# Substitutions in a minibinder against a phage Dps protein

The target is the Dps DNA-binding ferritin-like protein from an uncultured Caudovirales phage.

Target sequence: MNELISALKELQADAMKMYAQSHGYHWNVEGRTFKQDHAFFLEIYEDVFDSIDPYAENLRKLGAKAPFGLIQLQQNSVMAINDSLELTSTQMITELIKTNAQIIAKLKDACDTAESAREQGVLNFLADRLDKHEFWQWQLTSTLKTSIM

Starting binder sequence: SLLERFKYFLPSQSEVFEYLYESAKDEDDLRKSLRDIIIAVFDLDDDELSDEEFEAMFEAYEDAVEYLERRRRRRRR

Predicted complex (target, then binder):
């Protein structure tokens, strides 16, 4: 149980970081693919933003308090986000792939933890989030790839 | 083989791989970033990329980056 609560606190904080990252990239992206990238980052940050409340509510359902302070959330996530204002669209996509890969790995581990704790409701939520993040990873990598390998 | 697919992929995506090298804080960060990119791009499960396979890929990656850095030093930018 403490392991599951810790995982949810980490994932809540990770989601806050990915939200801020994708929202910031939406603001700052430039280049030939601006319209596509601008819209794409919006789709990502809206989905990730909408996940934050459910992370917090699952913590509450398990009897834990949900952190909300920005310093506390920063400390709960080990992810380092590249917040340079000078990234190209390709570099922004690369950074999102890196961030999203870390979240996917943590979601897979958290699903195992929820299953071991017999928390099928939490597992269902985590599995839905995993599916969404895997969908984003597919779209991010497809955006990055060239047609020739 | 996965290694051969990676070696083909390296030159076609040189901007991505050069960026990873330039932006990494240290070798541990670079290894983690490269592993994450490989897993994502090739749609792998965690158990489909062994530590031994990754080390071979990292060696090929380092050789490619070292070659590009030697070219840059000779060209005087």
């Amino acid at each position: 149980m403490n392991e599951l609560i810790s995982a949810l606190k980490e994932l809540q904080a990770d989601a806050m970081k990915m939200y801020a990252q994708s929202h910031g990239y939406h603001w700052n992206v430039e280049g030939r693919t601006f319209k596509q990238d601008h819209a794409f980052f919006l789709e990502i940050y809206e989905d990730v933003f909408d996940s934050i409340d459910p992370y917090a509510e699952n913590l509450r359902k398990l009897g834990a308090k949900a952190p909300f302070g920005l310093i506390q959330l920063q400390q709960n996530s080990v992810m380092a986000i590249n917040d340079s204002l000078e990234l190209t669209s390709t570099q922004m996509i690369t950074e999102l792939i890196k961030t999203n890969a870390q979240i996917i790995a943590k979601l897979k581990d958290a699903c195992d933890t929820a299953e071991s704790a017999r928390e099928q409701g939490v597992l269902n939520f985590l599995a839905d989030r995993l599916d969404k993040h895997e969908f984003w990873q597919w779209q991010l990598t497809s955006t990055l790839k060239t047609s020739i390998m | 083989s996965l290694l051969e697919r990676f070696k083909y992929f390296l030159p076609s995506q040189s901007e991505v791989f050069e960026y990873l090298y330039e932006s990494a804080k240290d070798e541990d960060d670079l290894r983690k970033s490269l592993r994450d990119i490989i897993i994502a791009v090739f749609d792998l499960d965690d158990d489909e990329l062994s530590d031994e396979e990754f080390e071979a890929m990292f060696e090929a990656y380092e050789d490619a980056v070292e070659y590009l850095e030697r070219r840059r030093r000779r060209r005087r930018r």

All structures and binding outcomes here are computed predictions, and none has been measured.

## Binder loop position 13 and helices 1 and 3

Trial 1 changes the binder's Gln13 to Arg and Ser33 to Asp, and predicted binding weakens relative to the parent sequence, the best design so far. Arg13 reaches the target's Ile148 and Met149, while Asp33 trades serine's hydrogen bond to target Lys98 for a salt bridge. These plausible contacts don't explain the loss, and neither substitution is kept.

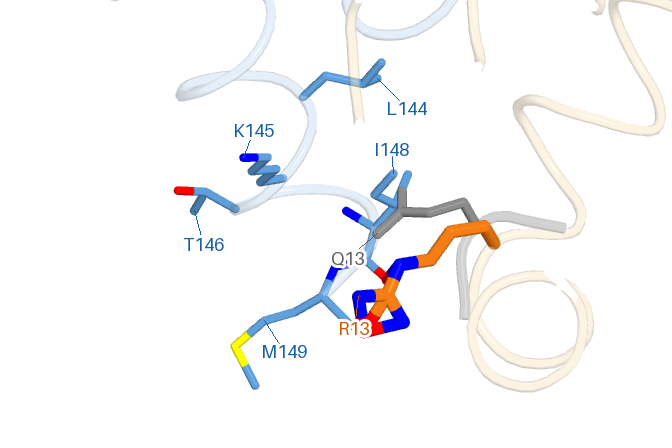
Gln13 to Arg near target Leu144, Ile148 and Met149, with the old side chain gray, the new one orange and target residues blue. These views use one predicted model apiece and draw its polar contacts as dashes; the discussion ignores those that don't recur across predictions.

Trial 2, Ser33 to Asn with Ala40 to Gly, is likely a setback. In the parent sequence, these helix 3 residues meet target Lys98 and Gln137, respectively; the variant cannot be placed reliably. Glycine removes a packing methyl group and may loosen the helix, but asparagine could also contribute.

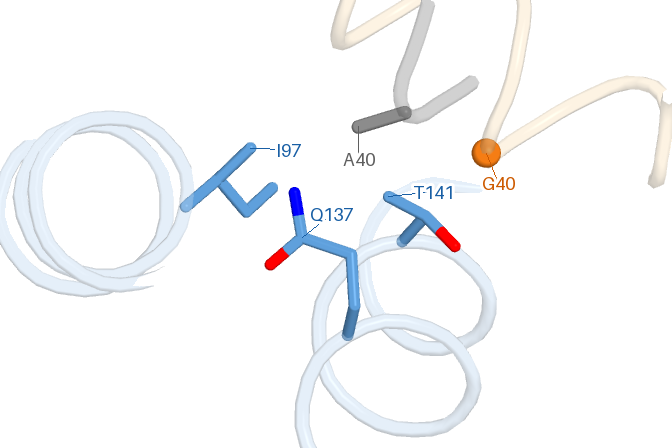
Ala40 to Gly beside target Ile97, Gln137 and Thr141.

Trial 3 pairs Pro11 to Ala with Gln13 to Arg, and in silico, affinity improves. Where Gln13 only brushes the target, Arg13 lies against target Leu144 and hydrogen-bonds to its backbone. Position 11 makes no lasting contact either way, though alanine may steady helix 1. Binder Val41 also gains target Thr141, while binder Glu15 eases off target Thr90. Both substitutions carry forward, their separate contributions unknown.

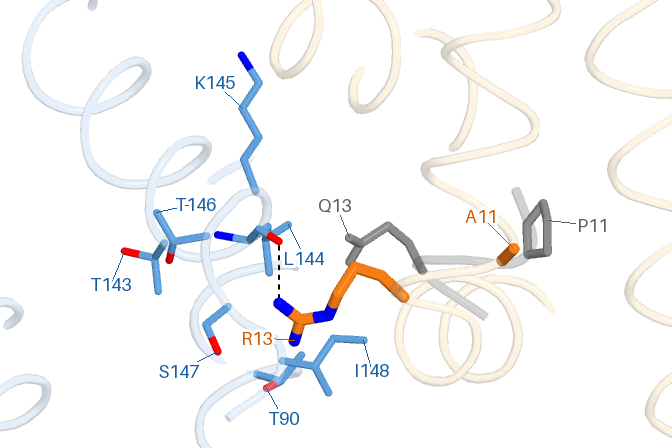
Gln13 to Arg and Pro11 to Ala, with target Leu144, Lys145 and Thr146.

## Helix 2 and its neighbors

In trial 4, the predicted effect of Tyr19 to Leu with Leu20 to Lys on binding is strongly negative. Tyr19 hydrogen-bonds to target Asn82 and Glu95 and nestles against target Leu87, Gln91 and Thr94, the last of which Leu20 also touches. No dependable complex emerges, perhaps because leucine lacks tyrosine's ring and hydroxyl, or because lysine puts charge into a nonpolar contact.

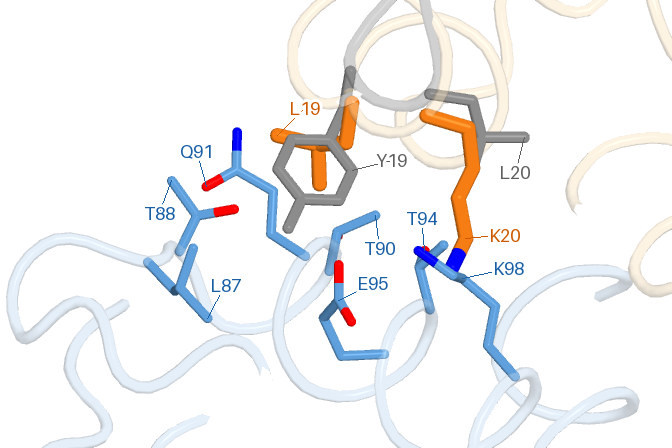
Tyr19 to Leu and Leu20 to Lys, laid onto the parent's pose near target Leu87, Thr94 and Glu95.

Trial 5 changes Ser12 to Glu and Asp28 to Ala, leaving predicted binding about the same. Neither original residue holds the target, Glu12 only grazes target Thr146, and Ala28 stays unengaged. The parent sequence stands.

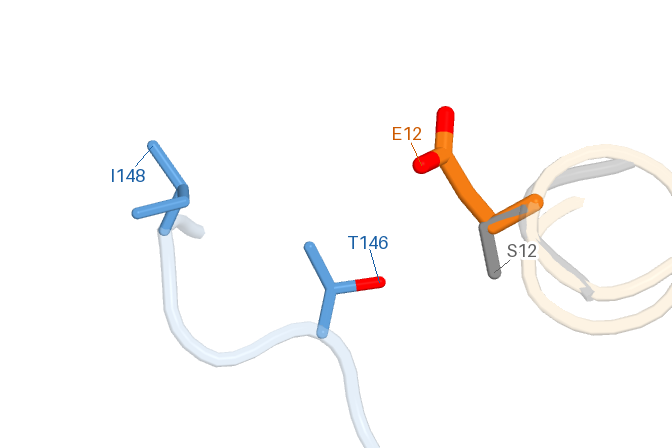
Ser12 to Glu near target Thr146 and Ile148.

Trial 6, Val16 to Leu with Lys32 to Leu, is likely a major setback. Val16 sits lightly against target Thr90, Thr94 and Leu144, and Lys32 skims target Gln102. Such faint contacts don't readily explain why the variant has no convincing bound arrangement.

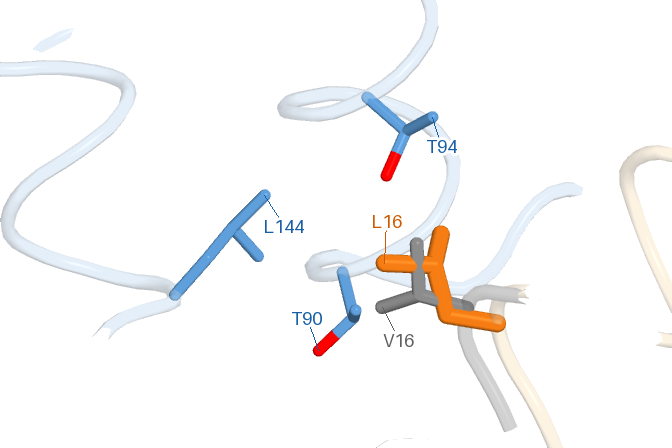
Val16 to Leu among target Thr90, Thr94 and Leu144.

Trial 7 combines Leu20 to Ile with Ile37 to Thr, and computed affinity declines sharply. Leu20 rests on target Thr94 and Ile37 on target Ile97, whereas the variant's placement is uncertain. Smaller, polar threonine probably covers Ile97 poorly, although branching close to the backbone at position 20 may matter too.

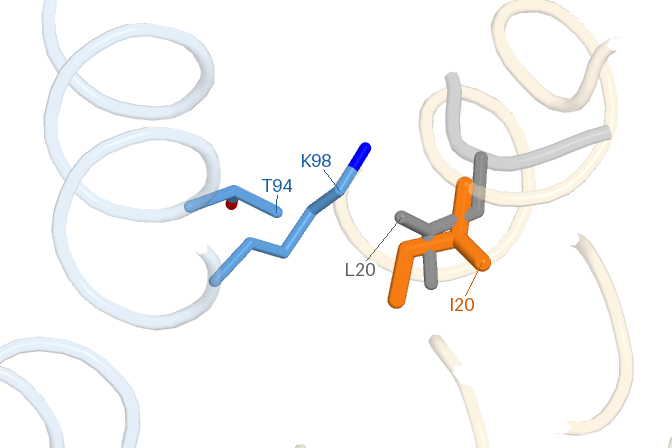
Leu20 to Ile beside target Thr94 and Lys98.

## Helix 3 facing target Gln137 and Ala101

In trial 8, the modelled effect of Arg13 to Ser with Ala40 to Leu on binding is strongly negative. No trustworthy complex is available to inspect. Serine is probably too short to keep arginine's hydrogen bond to target Leu144, and leucine may crowd the spot where Ala40 meets target Gln137.

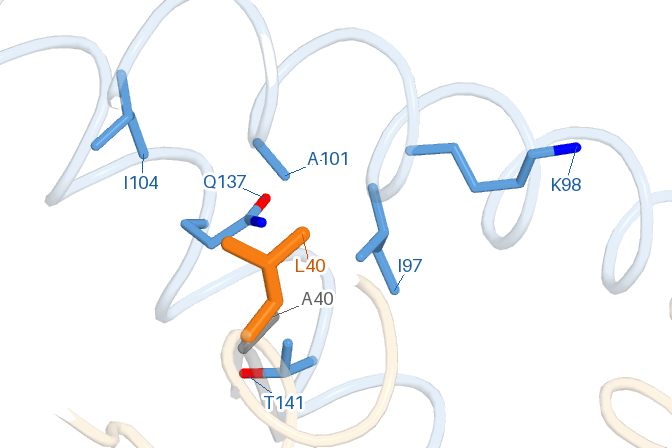
Ala40 to Leu, laid onto the parent's pose near target Ile97, Gln137 and Thr141.

Trial 9 changes Asp36 to Leu alone, and predicted binding improves. Aspartate contacts target Ala101, while leucine also spans target Lys98 and Gln102. Its nonpolar surface plausibly suits the alanine methyl and the hydrocarbon stems of those polar neighbors. Farther along, binder Asp45 gains a salt bridge to target Lys108. Leu36 joins the parent sequence.

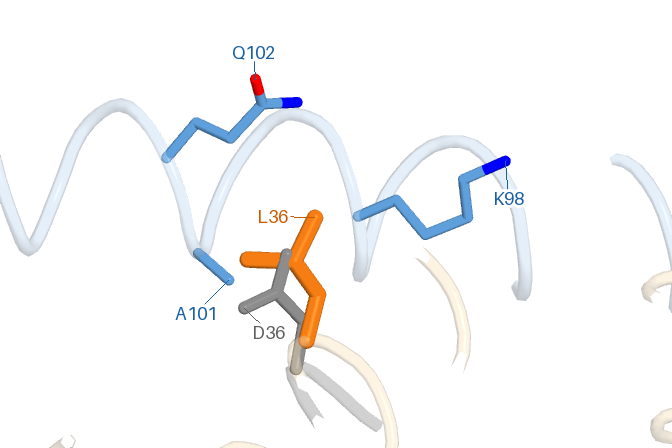
Asp36 to Leu against target Lys98, Ala101 and Gln102.

## The scaffold along helices 2 and 4

Trial 10, Ser23 to Pro, is likely a large setback. Ser23 only brushes target Asn82 and Glu95, yet the variant finds no reliable docking position. Proline lacks the backbone hydrogen-bond donor a helix needs, so it may distort helix 2 one turn from binder Tyr19.

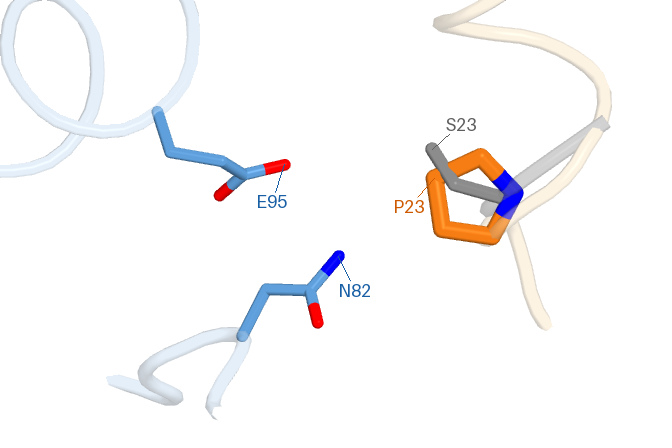
Ser23 to Pro near target Asn82 and Glu95.

In trial 11, the Leu20 to Pro variant's affinity falls steeply in silico. Leu20 now touches target Thr94 and Lys98 only lightly, so the absence of a credible complex again suggests backbone disruption, this time directly beside binder Tyr19.

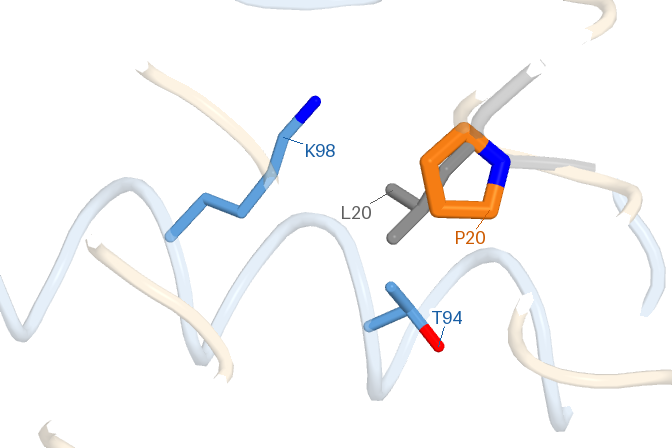
Leu20 to Pro beside target Thr94 and Lys98.

In trial 12, the predicted effect of Tyr61 to Phe on binding is positive. Neither ring makes sustained target contact from helix 4, but binder Tyr8 gains packing against target Met149. Removing the hydroxyl may adjust the binder's own fold, though the contacts don't establish a mechanism. Phe61 is retained.

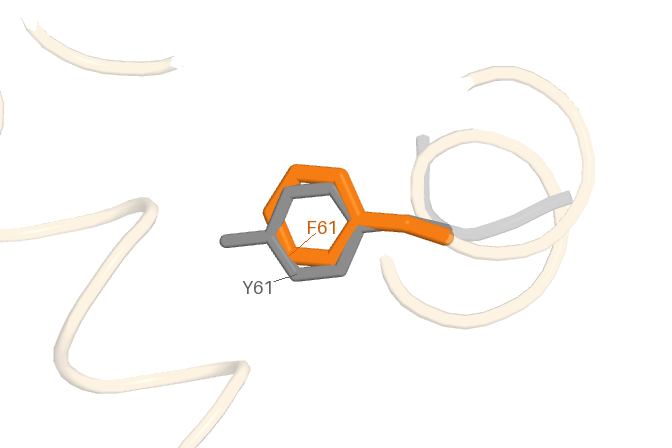
Tyr61 to Phe, with no target residue close enough to draw.

## Around the target's C-terminal region and Thr90

Trial 13 changes Tyr8 to Leu and Val16 to Leu, and predicted binding weakens. Leu8 keeps target Ile148 but loses Met149. Leu16 presses more firmly than valine on target Leu144, while binder Tyr19 loses its packing against target Thr94. Both Leu16 variants fare poorly, suggesting that extra bulk shifts helix 2, but neither isolates that substitution.

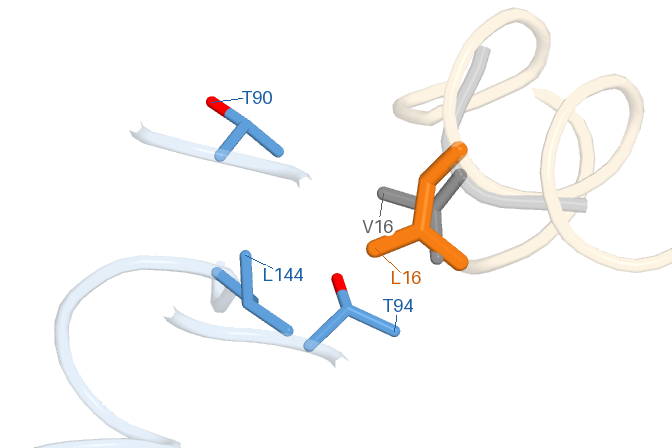
Val16 to Leu near target Thr90, Thr94 and Leu144.

Trial 14, Leu20 to Pro with Val41 to Ile, is likely a severe setback. In the parent sequence, Val41 contacts target Thr141 and forms a backbone hydrogen bond with target Lys145; the variant's contacts cannot be assigned confidently. Pro20 alone already causes a large predicted loss, so this says little about Ile41.

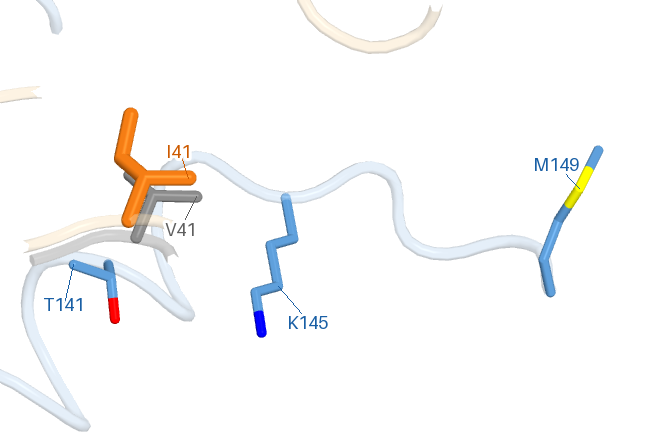
Val41 to Ile beside target Thr141, Lys145 and Met149.

Trial 15 pairs Glu15 to Asp with Ala40 to Ser, and computed affinity improves. Either acidic residue at position 15 just grazes target Thr90. Ser40 preserves alanine's packing against target Gln137 and adds a hydrogen bond to it with little extra bulk. That is an appealing explanation, but the substitutions aren't tested separately. Both carry forward.

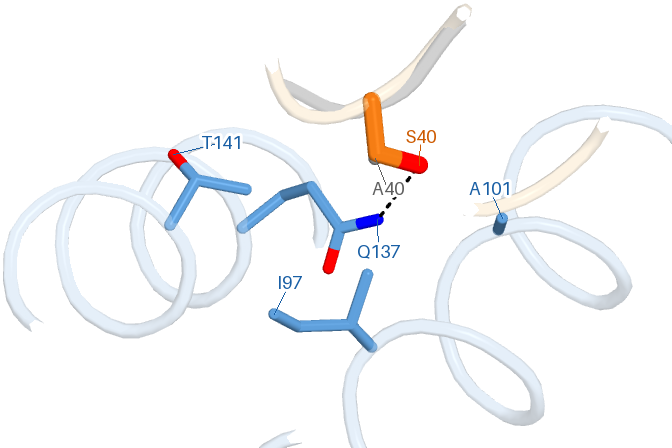
Ala40 to Ser near target Ile97, Gln137 and Thr141.

In trial 16, the expected effect of Tyr8 to Glu on binding is roughly neutral. Glutamate gives up tyrosine's contact with target Met149, suggesting that this contact is dispensable. The parent sequence keeps Tyr8.

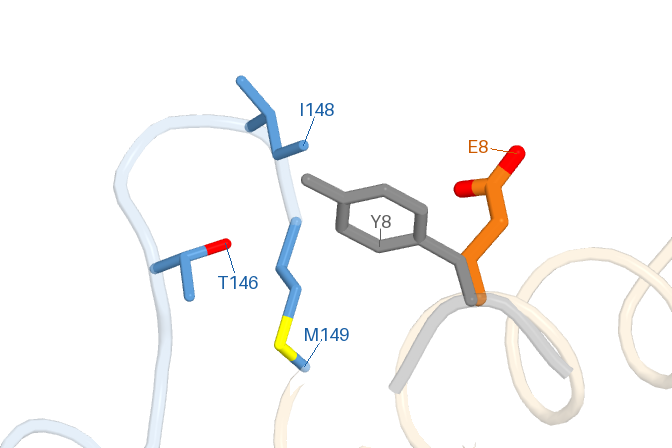
Tyr8 to Glu near target Thr146, Ile148 and Met149.

Trial 17 changes Tyr8 to Arg and Phe42 to Arg, and predicted binding weakens. Arg8 also loses target Met149, while position 42 has no persistent target contact before or after. The contacts leave the decline unexplained, though added positive charge or disturbed packing within the binder could contribute.

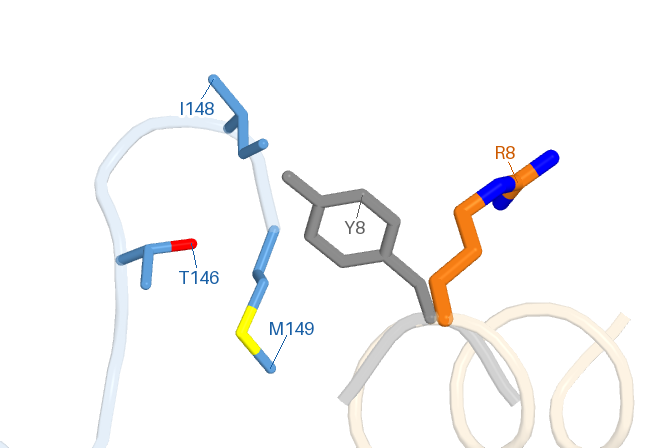
Tyr8 to Arg near target Thr146, Ile148 and Met149.

Trial 18, Asp15 to Tyr, is likely a major setback. Tyrosine turns a glancing contact with target Thr90 into fuller packing, and binder Arg13 gains a hydrogen bond to the backbone of target Lys145. These gains don't account for the outcome, a reminder that added contact needn't mean better predicted binding.

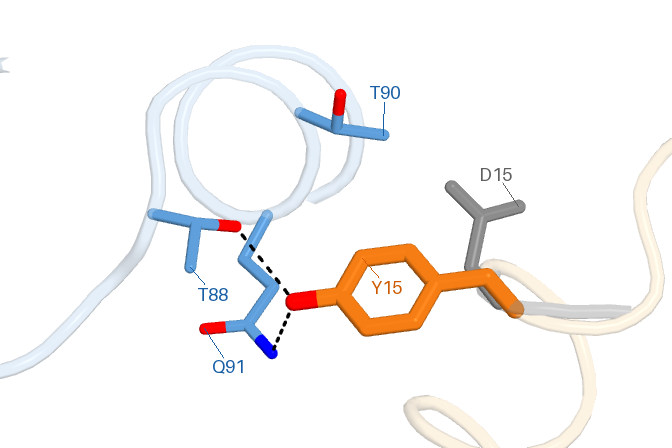
Asp15 to Tyr beside target Thr88, Thr90 and Gln91.

## The whole interface

The best design comes from trial 15 and is predicted to bind far better than the start. It carries Pro11 to Ala, Gln13 to Arg, Glu15 to Asp, Asp36 to Leu, Ala40 to Ser and Tyr61 to Phe.

Final binder sequence: SLLERFKYFLASRSDVFEYLYESAKDEDDLRKSLRLIIISVFDLDDDELSDEEFEAMFEAFEDAVEYLERRRRRRRR

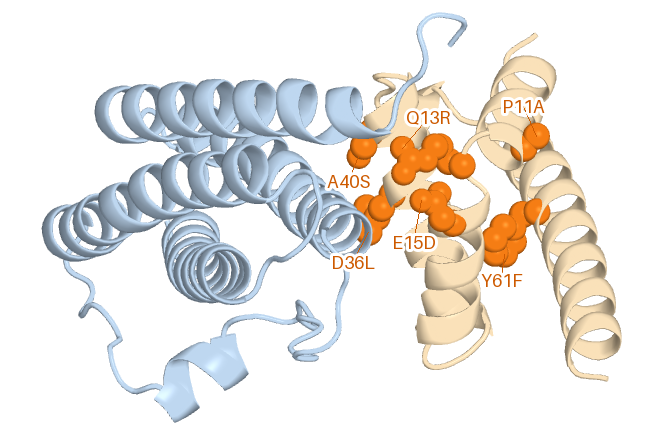
The final complex, with the target pale blue, the binder pale orange and side chains that differ from the start as orange spheres.

The predictions favor an interface carried by binder helices 2 and 3. On helix 2, Tyr19 supplies a ring for packing and a hydroxyl for target Asn82 and Glu95, while compact Val16 meets target Leu144, whose backbone binder Arg13 reaches from the loop. On helix 3, they favor nonpolar Leu36, Ile37 and Val41 against target Ala101, Ile97 and Thr141, with small hydrogen-bonding serines at 33 and 40 facing target Lys98 and Gln137. Binder Asp45 adds a salt bridge to target Lys108, and Phe61 appears to help indirectly.

The predictions argue against proline in helix 2 and tyrosine at binder position 15. More tentatively, because the evidence comes from paired substitutions, they disfavor extra bulk at 16, loss of tyrosine at 19, a polar residue at 37, and glycine or leucine at 40.